Editing a minibinder against a cyclodipeptide synthase

The target is a cyclodipeptide synthase from Streptomyces sp. CdTB01: MTLSRGQCSSVRIMSERIVASPLTDACVEVLKRAEHACLGISPFNSYFSVERIRALAAWAYGRFARVDFFVPDAASAYTLEALGYPAEKAAWKARRQGQYTRNRIRSALETLGVDEGAGLVWGWAELEARPAFAHLHAQGLRLYEQDTKFRDACREASAWVLAGKLPEGGRTR

The starting binder has 71 residues: MFNGSYLISLRSSSDDDDPAVVILTDEDVEVDEEEIKKMIKIIKKLRDAVKSNGVSSLLLFVLLLSVFFAF

Predicted complex (target, then binder):
Amino acid sequence: MTLSRGQCSSVRIMSERIVASPLTDACVEVLKRAEHACLGISPFNSYFSVERIRALAAWAYGRFARVDFFVPDAASAYTLEALGYPAEKAAWKARRQGQYTRNRIRSALETLGVDEGAGLVWGWAELEARPAFAHLHAQGLRLYEQDTKFRDACREASAWVLAGKLPEGGRTR
Amino acid sequence: MFNGSYLISLRSSSDDDDPAVVILTDEDVEVDEEEIKKMIKIIKKLRDAVKSNGVSSLLLFVLLLSVFFAF
Repeated sequence: MTLSRGQCSSVRIMSERIVASPLTDACVEVLKRAEHACLGISPFNSYFSVERIRALAAWAYGRFARVDFFVPDAASAYTLEALGYPAEKAAWKARRQGQYTRNRIRSALETLGVDEGAGLVWGWAELEARPAFAHLHAQGLRLYEQDTKFRDACREASAWVLAGKLPEGGRTR
Repeated sequence: MFNGSYLISLRSSSDDDDPAVVILTDEDVEVDEEEIKKMIKIIKKLRDAVKSNGVSSLLLFVLLLSVFFAF
């Protein structure tokens, strides 16, 4: 690997080990505009240590005019139910894990000298407060019930994610 | 590390554009290219289904947050 000496922030962003692969050609153009990134941080993915969140945040703040973080805390309760937790325990654990994740994000941002504003880190409660989200969520539920291709793709996505959480032996870490 | 792959959603000031999806990988984490290809294929199936039903592409954004980022 060849590094440009002292002049190329893009090489340092890539050398922070973060490789960006846009999904489509249109995504390439949006990435190039570099206006806003919303980074999803999973509360149950062990990859997201404070160190790794800091590296990701450093990458994003070096590149985008605005950065937000999303922690899908309440939505993780469904994953926990699929892993065998009773519904009430799943909800409580998802919320607690989401709080830990928000704290890790806060710690990472403090290390970078970034003052956390009201719109920097949001979870499910913040998303639900938006009227447009309630509308979209209802559309998604309707589509799930009515469109076989959509439903099958959703099930395939859930299965793919769950396979990543059920290593040999089927244990949760 | 099991999976160093994750998604980001990019938006422009124009809400007329589909939210951009960019897959981030960490070079220090060994990545199973076949699993990433499966994930990309699934995401594209979701995008196609949303688009073919004439529903706002923001639904794709919400789905990605709900399913892939919930882990």

The binder's two strands pair with the target's backbone around V19 and C38, while its two helices meet a largely hydrophobic surface that includes the target's F133, F150 and W160. All structures and binding effects here are computed, not measured. Each mutant edits the parent, the best binder so far, and replaces it only if predicted to be better.

Q: Binder Y6 touches target Y47, F48 and L56, L10 lies against target V30 and L31, and E27 pairs with target R17. What does Y6R/L10M/E27L do to recognition?

A: Predicted recognition suffers greatly. No reliable bound arrangement emerges, so contacts cannot identify the cause.

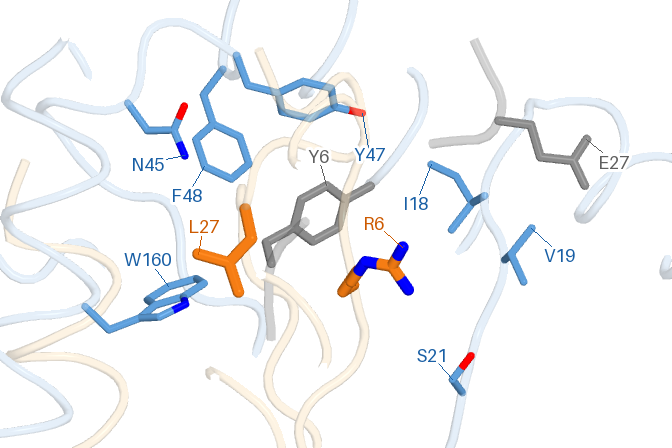
Y6R and E27L, overlaid on the parent's pose near target V19, Y47 and F48, with old side chains gray, new ones orange and target residues blue. Here and below, any dashes link polar atoms that lie close in one sampled model; a bond that most other predictions lack is treated as absent in the text.

Q: Binder I40 rests on target L23, which I43 grazes. Does changing both along with Y6, in Y6Q/I40L/I43P, improve complementarity?

A: No, predicted binding worsens sharply, again without a dependable pose. Both mutants lose the Y6 ring, but proline could also disrupt the first helix.

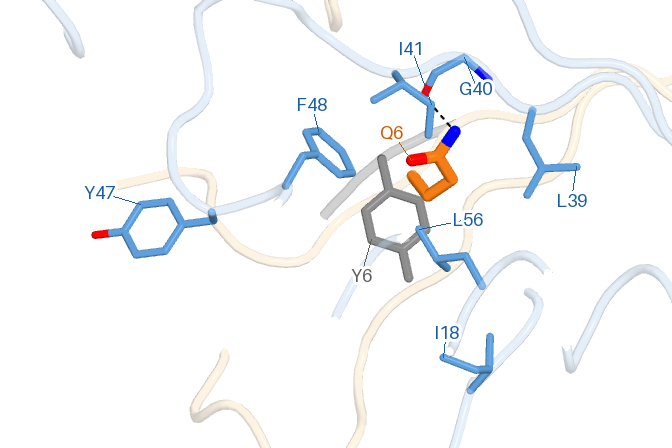
Y6Q near target Y47, F48 and L56.

Q: Binder L10 contacts target V30, L31, A37 and F64. Does L10V weaken or strengthen binding?

A: Neither; predicted binding is steady. Valine keeps all but A37, so a shorter hydrophobic side chain apparently suffices.

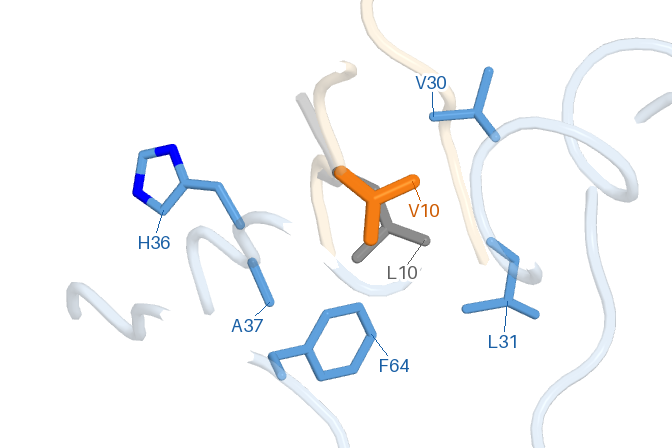
L10V beside target V30, L31 and F64.

Q: Binder F69 lies over target G40. How does F69I change affinity?

A: Computed affinity hardly moves. Isoleucine also covers G40, suggesting the ring is dispensable.

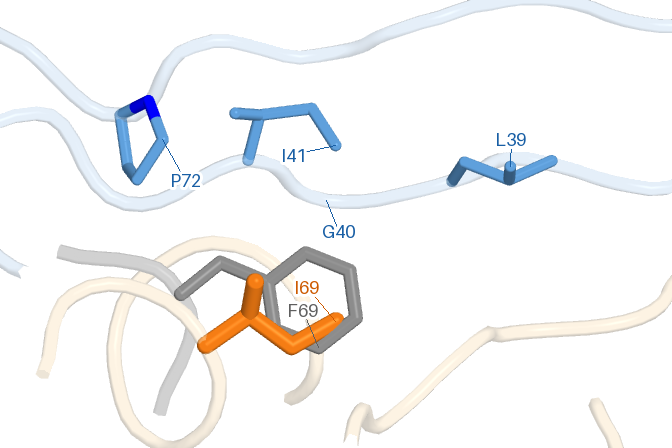
F69I near target G40 and P72.

Q: Binder S66 only brushes target A75 and W124. Should we expect S66R to change binding?

A: Yes, the prediction improves, and this mutant becomes the parent. Arginine lies against target Y78 and W124 and hydrogen-bonds to Y78 and H137. Its long chain and polar tip probably reach partners that serine cannot.

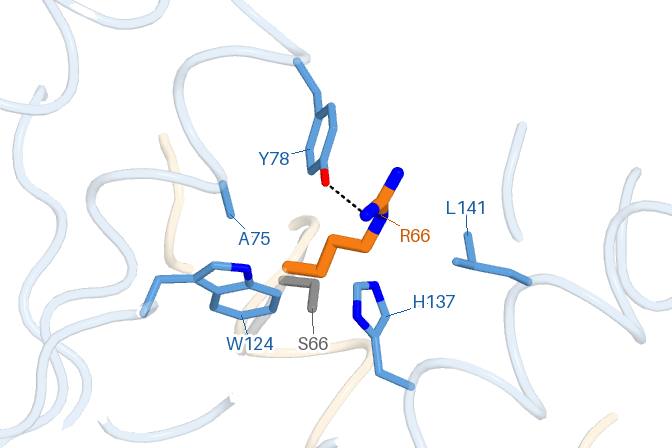
S66R among target Y78, W124 and H137.

Q: Binder L7 touches target A37, L39, W59 and F64, and L59 touches target L136, G140 and F150. Would L7H/L59I/R66K, which also replaces the new arginine, make the complex more or less stable?

A: Less stable, in the model. H7 and I59 lose those contacts, with I59 shifting to target Q139, while K66 keeps target H137 and W124 but loses Y78. Any of these losses could contribute.

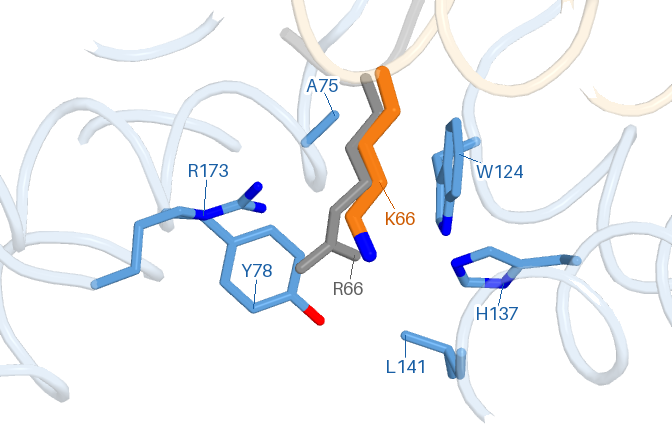
R66K near target Y78, W124 and H137.

Q: What happens to recognition if L7G alone removes the side chain facing target L39 and W59?

A: Predicted recognition suffers. Glycine merely skims target C38, so lost hydrophobic packing, or a looser loop, may be responsible.

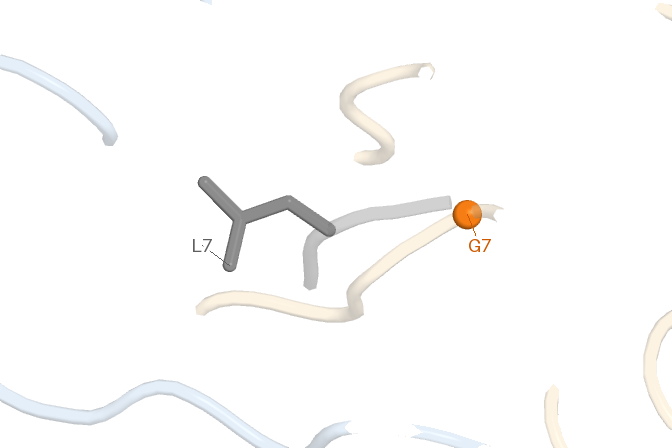
L7G, with the parent overlaid on the mutant's pose.

Q: Binder R11 presses against target R33, another positive residue, while S12 has no lasting contact. Does R11A/S12V improve complementarity?

A: Yes, predicted binding improves, and both edits carry forward. A11 makes only glancing contacts, and the V12 backbone pairs with target H36. Relieved repulsion is a plausible cause, though neither edit is isolated. Notice that binder L7 loses most of its packing here, so that packing is not always needed.

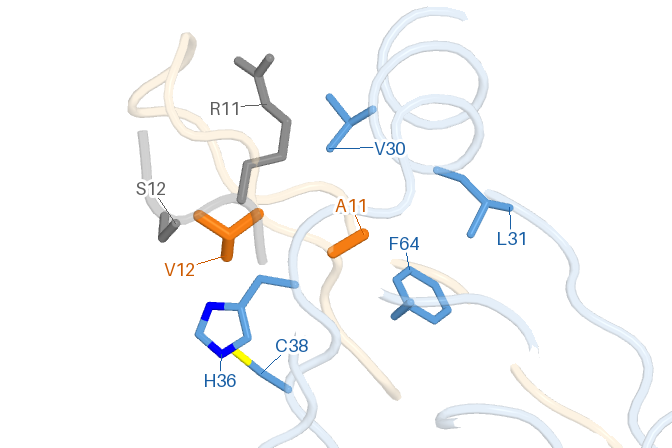
R11A/S12V near target H36, C38 and F64, with the parent overlaid on the mutant's pose.

Q: Binder N3 scarcely reaches target G164. Does N3K weaken or strengthen binding?

A: Neither, by prediction. Lysine rests on target W160 and hydrogen-bonds to its backbone, but these additions bring no clear gain.

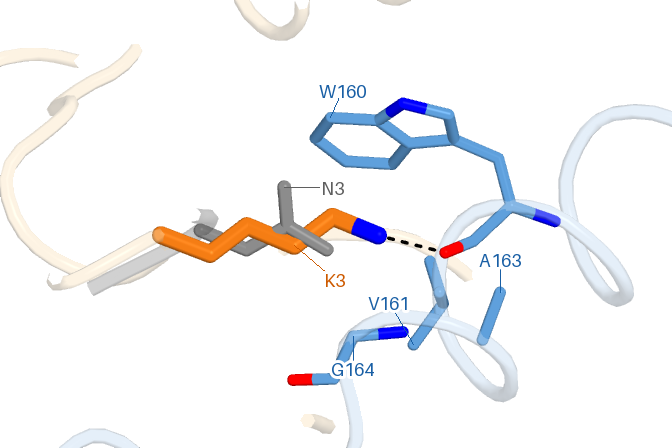
N3K near target W160 and G164.

Q: Binder K38 grazes target W160, V67 touches target A157, and F68 covers target A157, W160 and V161. How does K38R/V67Y/F68M change affinity?

A: It raises predicted affinity, giving a new parent. R38 and M68 keep their predecessors' partners, while Y67 reaches target Y144 and C154. The larger ring may fill that space better, but the credit cannot be divided.

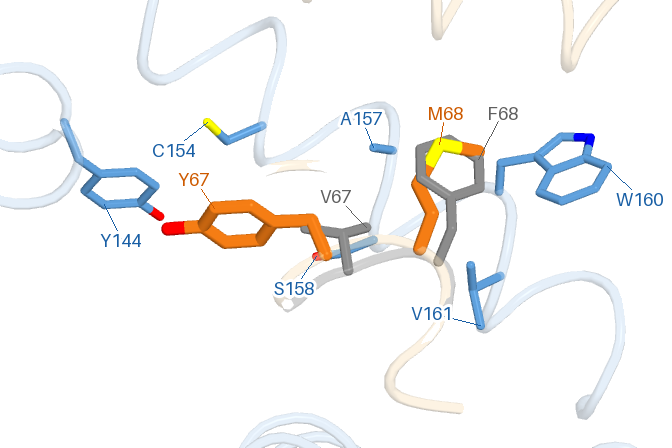
V67Y and F68M beside target Y144, C154 and W160.

Q: Binder V22 contacts target A20, P22 and L31, V29 meets target Y47, and Y67 spans target Y144 and C154. Should we expect V22S/V29R/Y67L to leave binding intact?

A: No, predicted binding is far worse. S22 gives up most packing, R29 approaches the like-charged target R52, and L67 loses target Y144. All three are plausible costs.

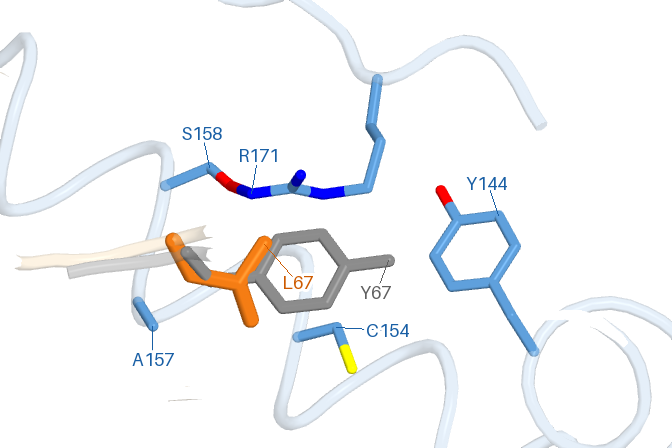
Y67L near target Y144 and C154.

Q: Binder S13 hydrogen-bonds to target R33 and E35. With S13R, would the complex be more or less stable?

A: About equally stable, as modelled. A backbone bond to target H36 replaces those bonds, perhaps compensating for them.

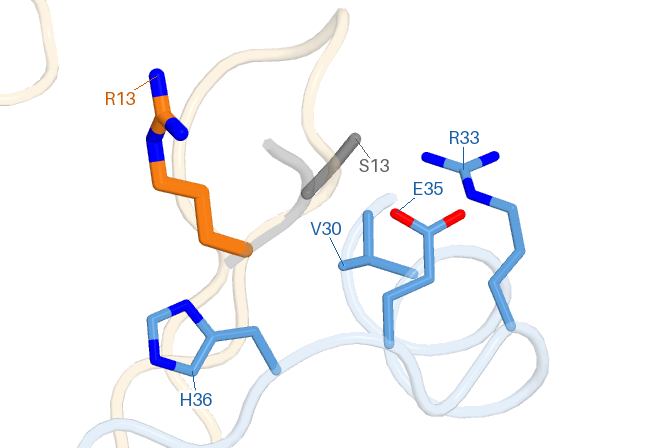
S13R near target R33, E35 and H36.

Q: Binder T25 pairs with the backbone of target V19. How does T25K affect recognition?

A: Predicted recognition looks essentially the same. The pairing persists, presumably because it depends little on the side chain.

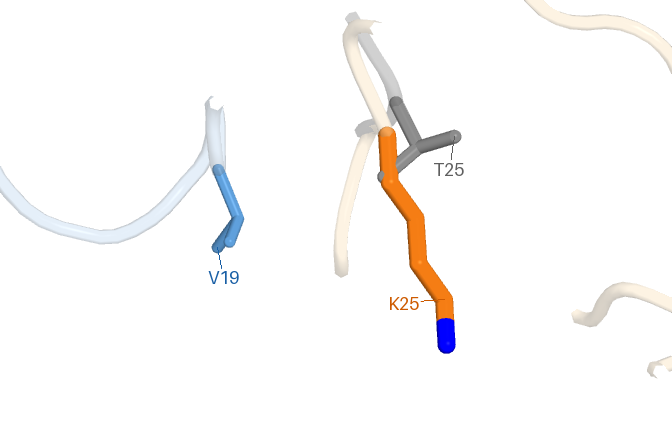
T25K beside target V19.

Q: Binder I43 lightly touches target L23. Does I43F improve complementarity?

A: No, predicted binding worsens. The ring gains packing against target L23, T24 and C27, but binder L10 and V12 lose their backbone bonds to target C38 and H36. Extra bulk may displace the first strand.

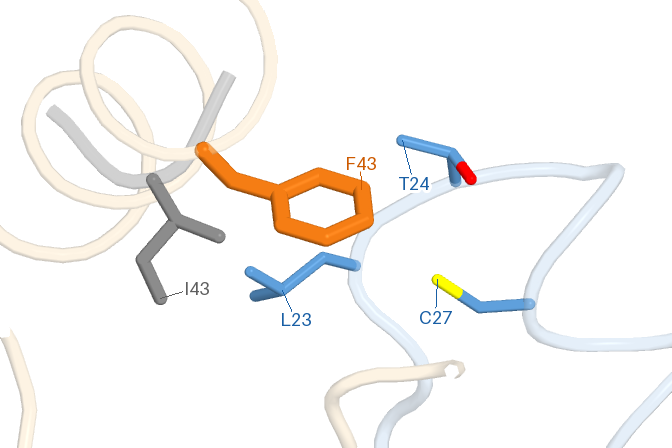
I43F beside target L23, T24 and C27.

Q: Binder L10 pairs with target C38, A11 touches target F64, and L24 contacts target I18, A20 and W59. Does L10V/A11V/L24I weaken or strengthen binding?

A: Neither; computed binding holds steady. V10 keeps its pairing, V11 adds target L31, and I24 loses target I18. These conservative edits seem tolerated together.

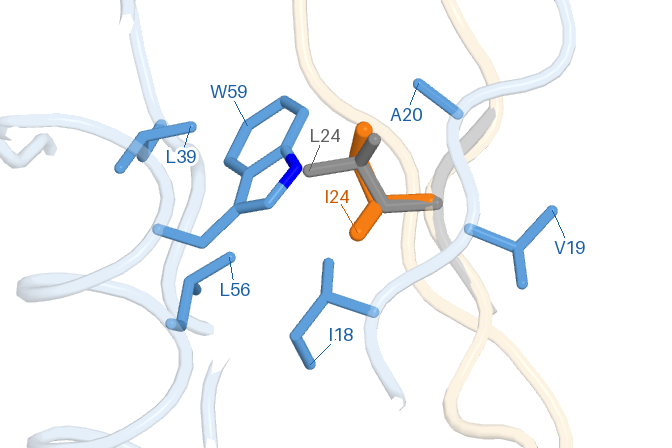
L24I near target I18, A20 and W59.

Q: Binder D26 forms a salt bridge with target R17 and a hydrogen bond with target Y47, while R66 engages target Y78 and H137. How does D26E/R66Y change affinity?

A: It greatly lowers predicted affinity. The longer E26 trades target R17 for R52, while Y66 keeps both partners and adds target W124. The shifted bridge may matter, but the contacts do not explain so large a drop.

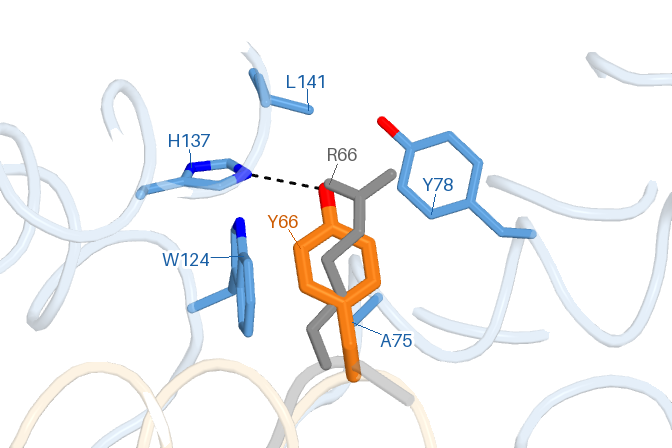
R66Y among target Y78, W124 and H137.

Q: Binder E27 lies along target R17 and V19, V55 touches target L143, and R66 again holds target Y78 and H137. Should we expect E27Y/V55H/R66D to change binding?

A: Yes, the prediction is much worse. Y27 and H55 keep the old contacts, whereas D66 touches only target W124. The short, acidic aspartate is the likeliest cause, though it is not tested alone.

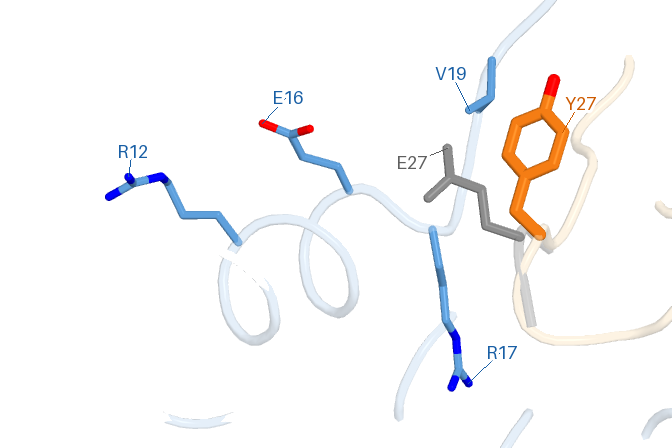
E27Y near target R17 and V19.

The best design carries R11A/S12V/K38R/S66R/V67Y/F68M and is predicted to bind far better than the start, with a confidently modelled interface: MFNGSYLISLAVSSDDDDPAVVILTDEDVEVDEEEIKRMIKIIKKLRDAVKSNGVSSLLLFVLLLRYMFAF

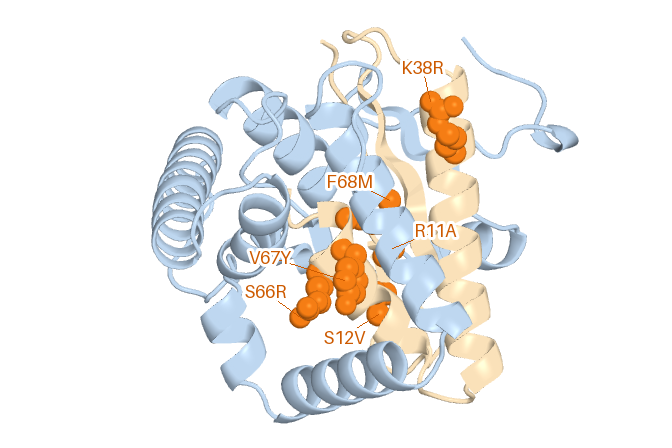
The final complex, with the target pale blue, the binder pale orange and changed side chains as orange spheres.

What does this target want? The predictions favor intact backbone pairing, from binder L10 and V12 to target C38 and H36, and along binder residues 21 to 27, supported by hydrophobic side chains at 22 and 24 and aspartate at 26. They also favor hydrophobic helix faces against target F133, F150 and W160. The clearest single gain is arginine at binder 66, reaching target Y78 and H137. A small, uncharged residue at 11 with valine at 12, and tyrosine at 67 with methionine at 68 and arginine at 38, are favored as groups.

The predictions argue against phenylalanine at binder 43, and against glycine at 7 where that leucine is packed. Less certainly, since the edits come in combinations, they discourage replacing Y6 or R66, putting proline in the first helix or serine at 22, and crowding target R33 or R52 with positive charge.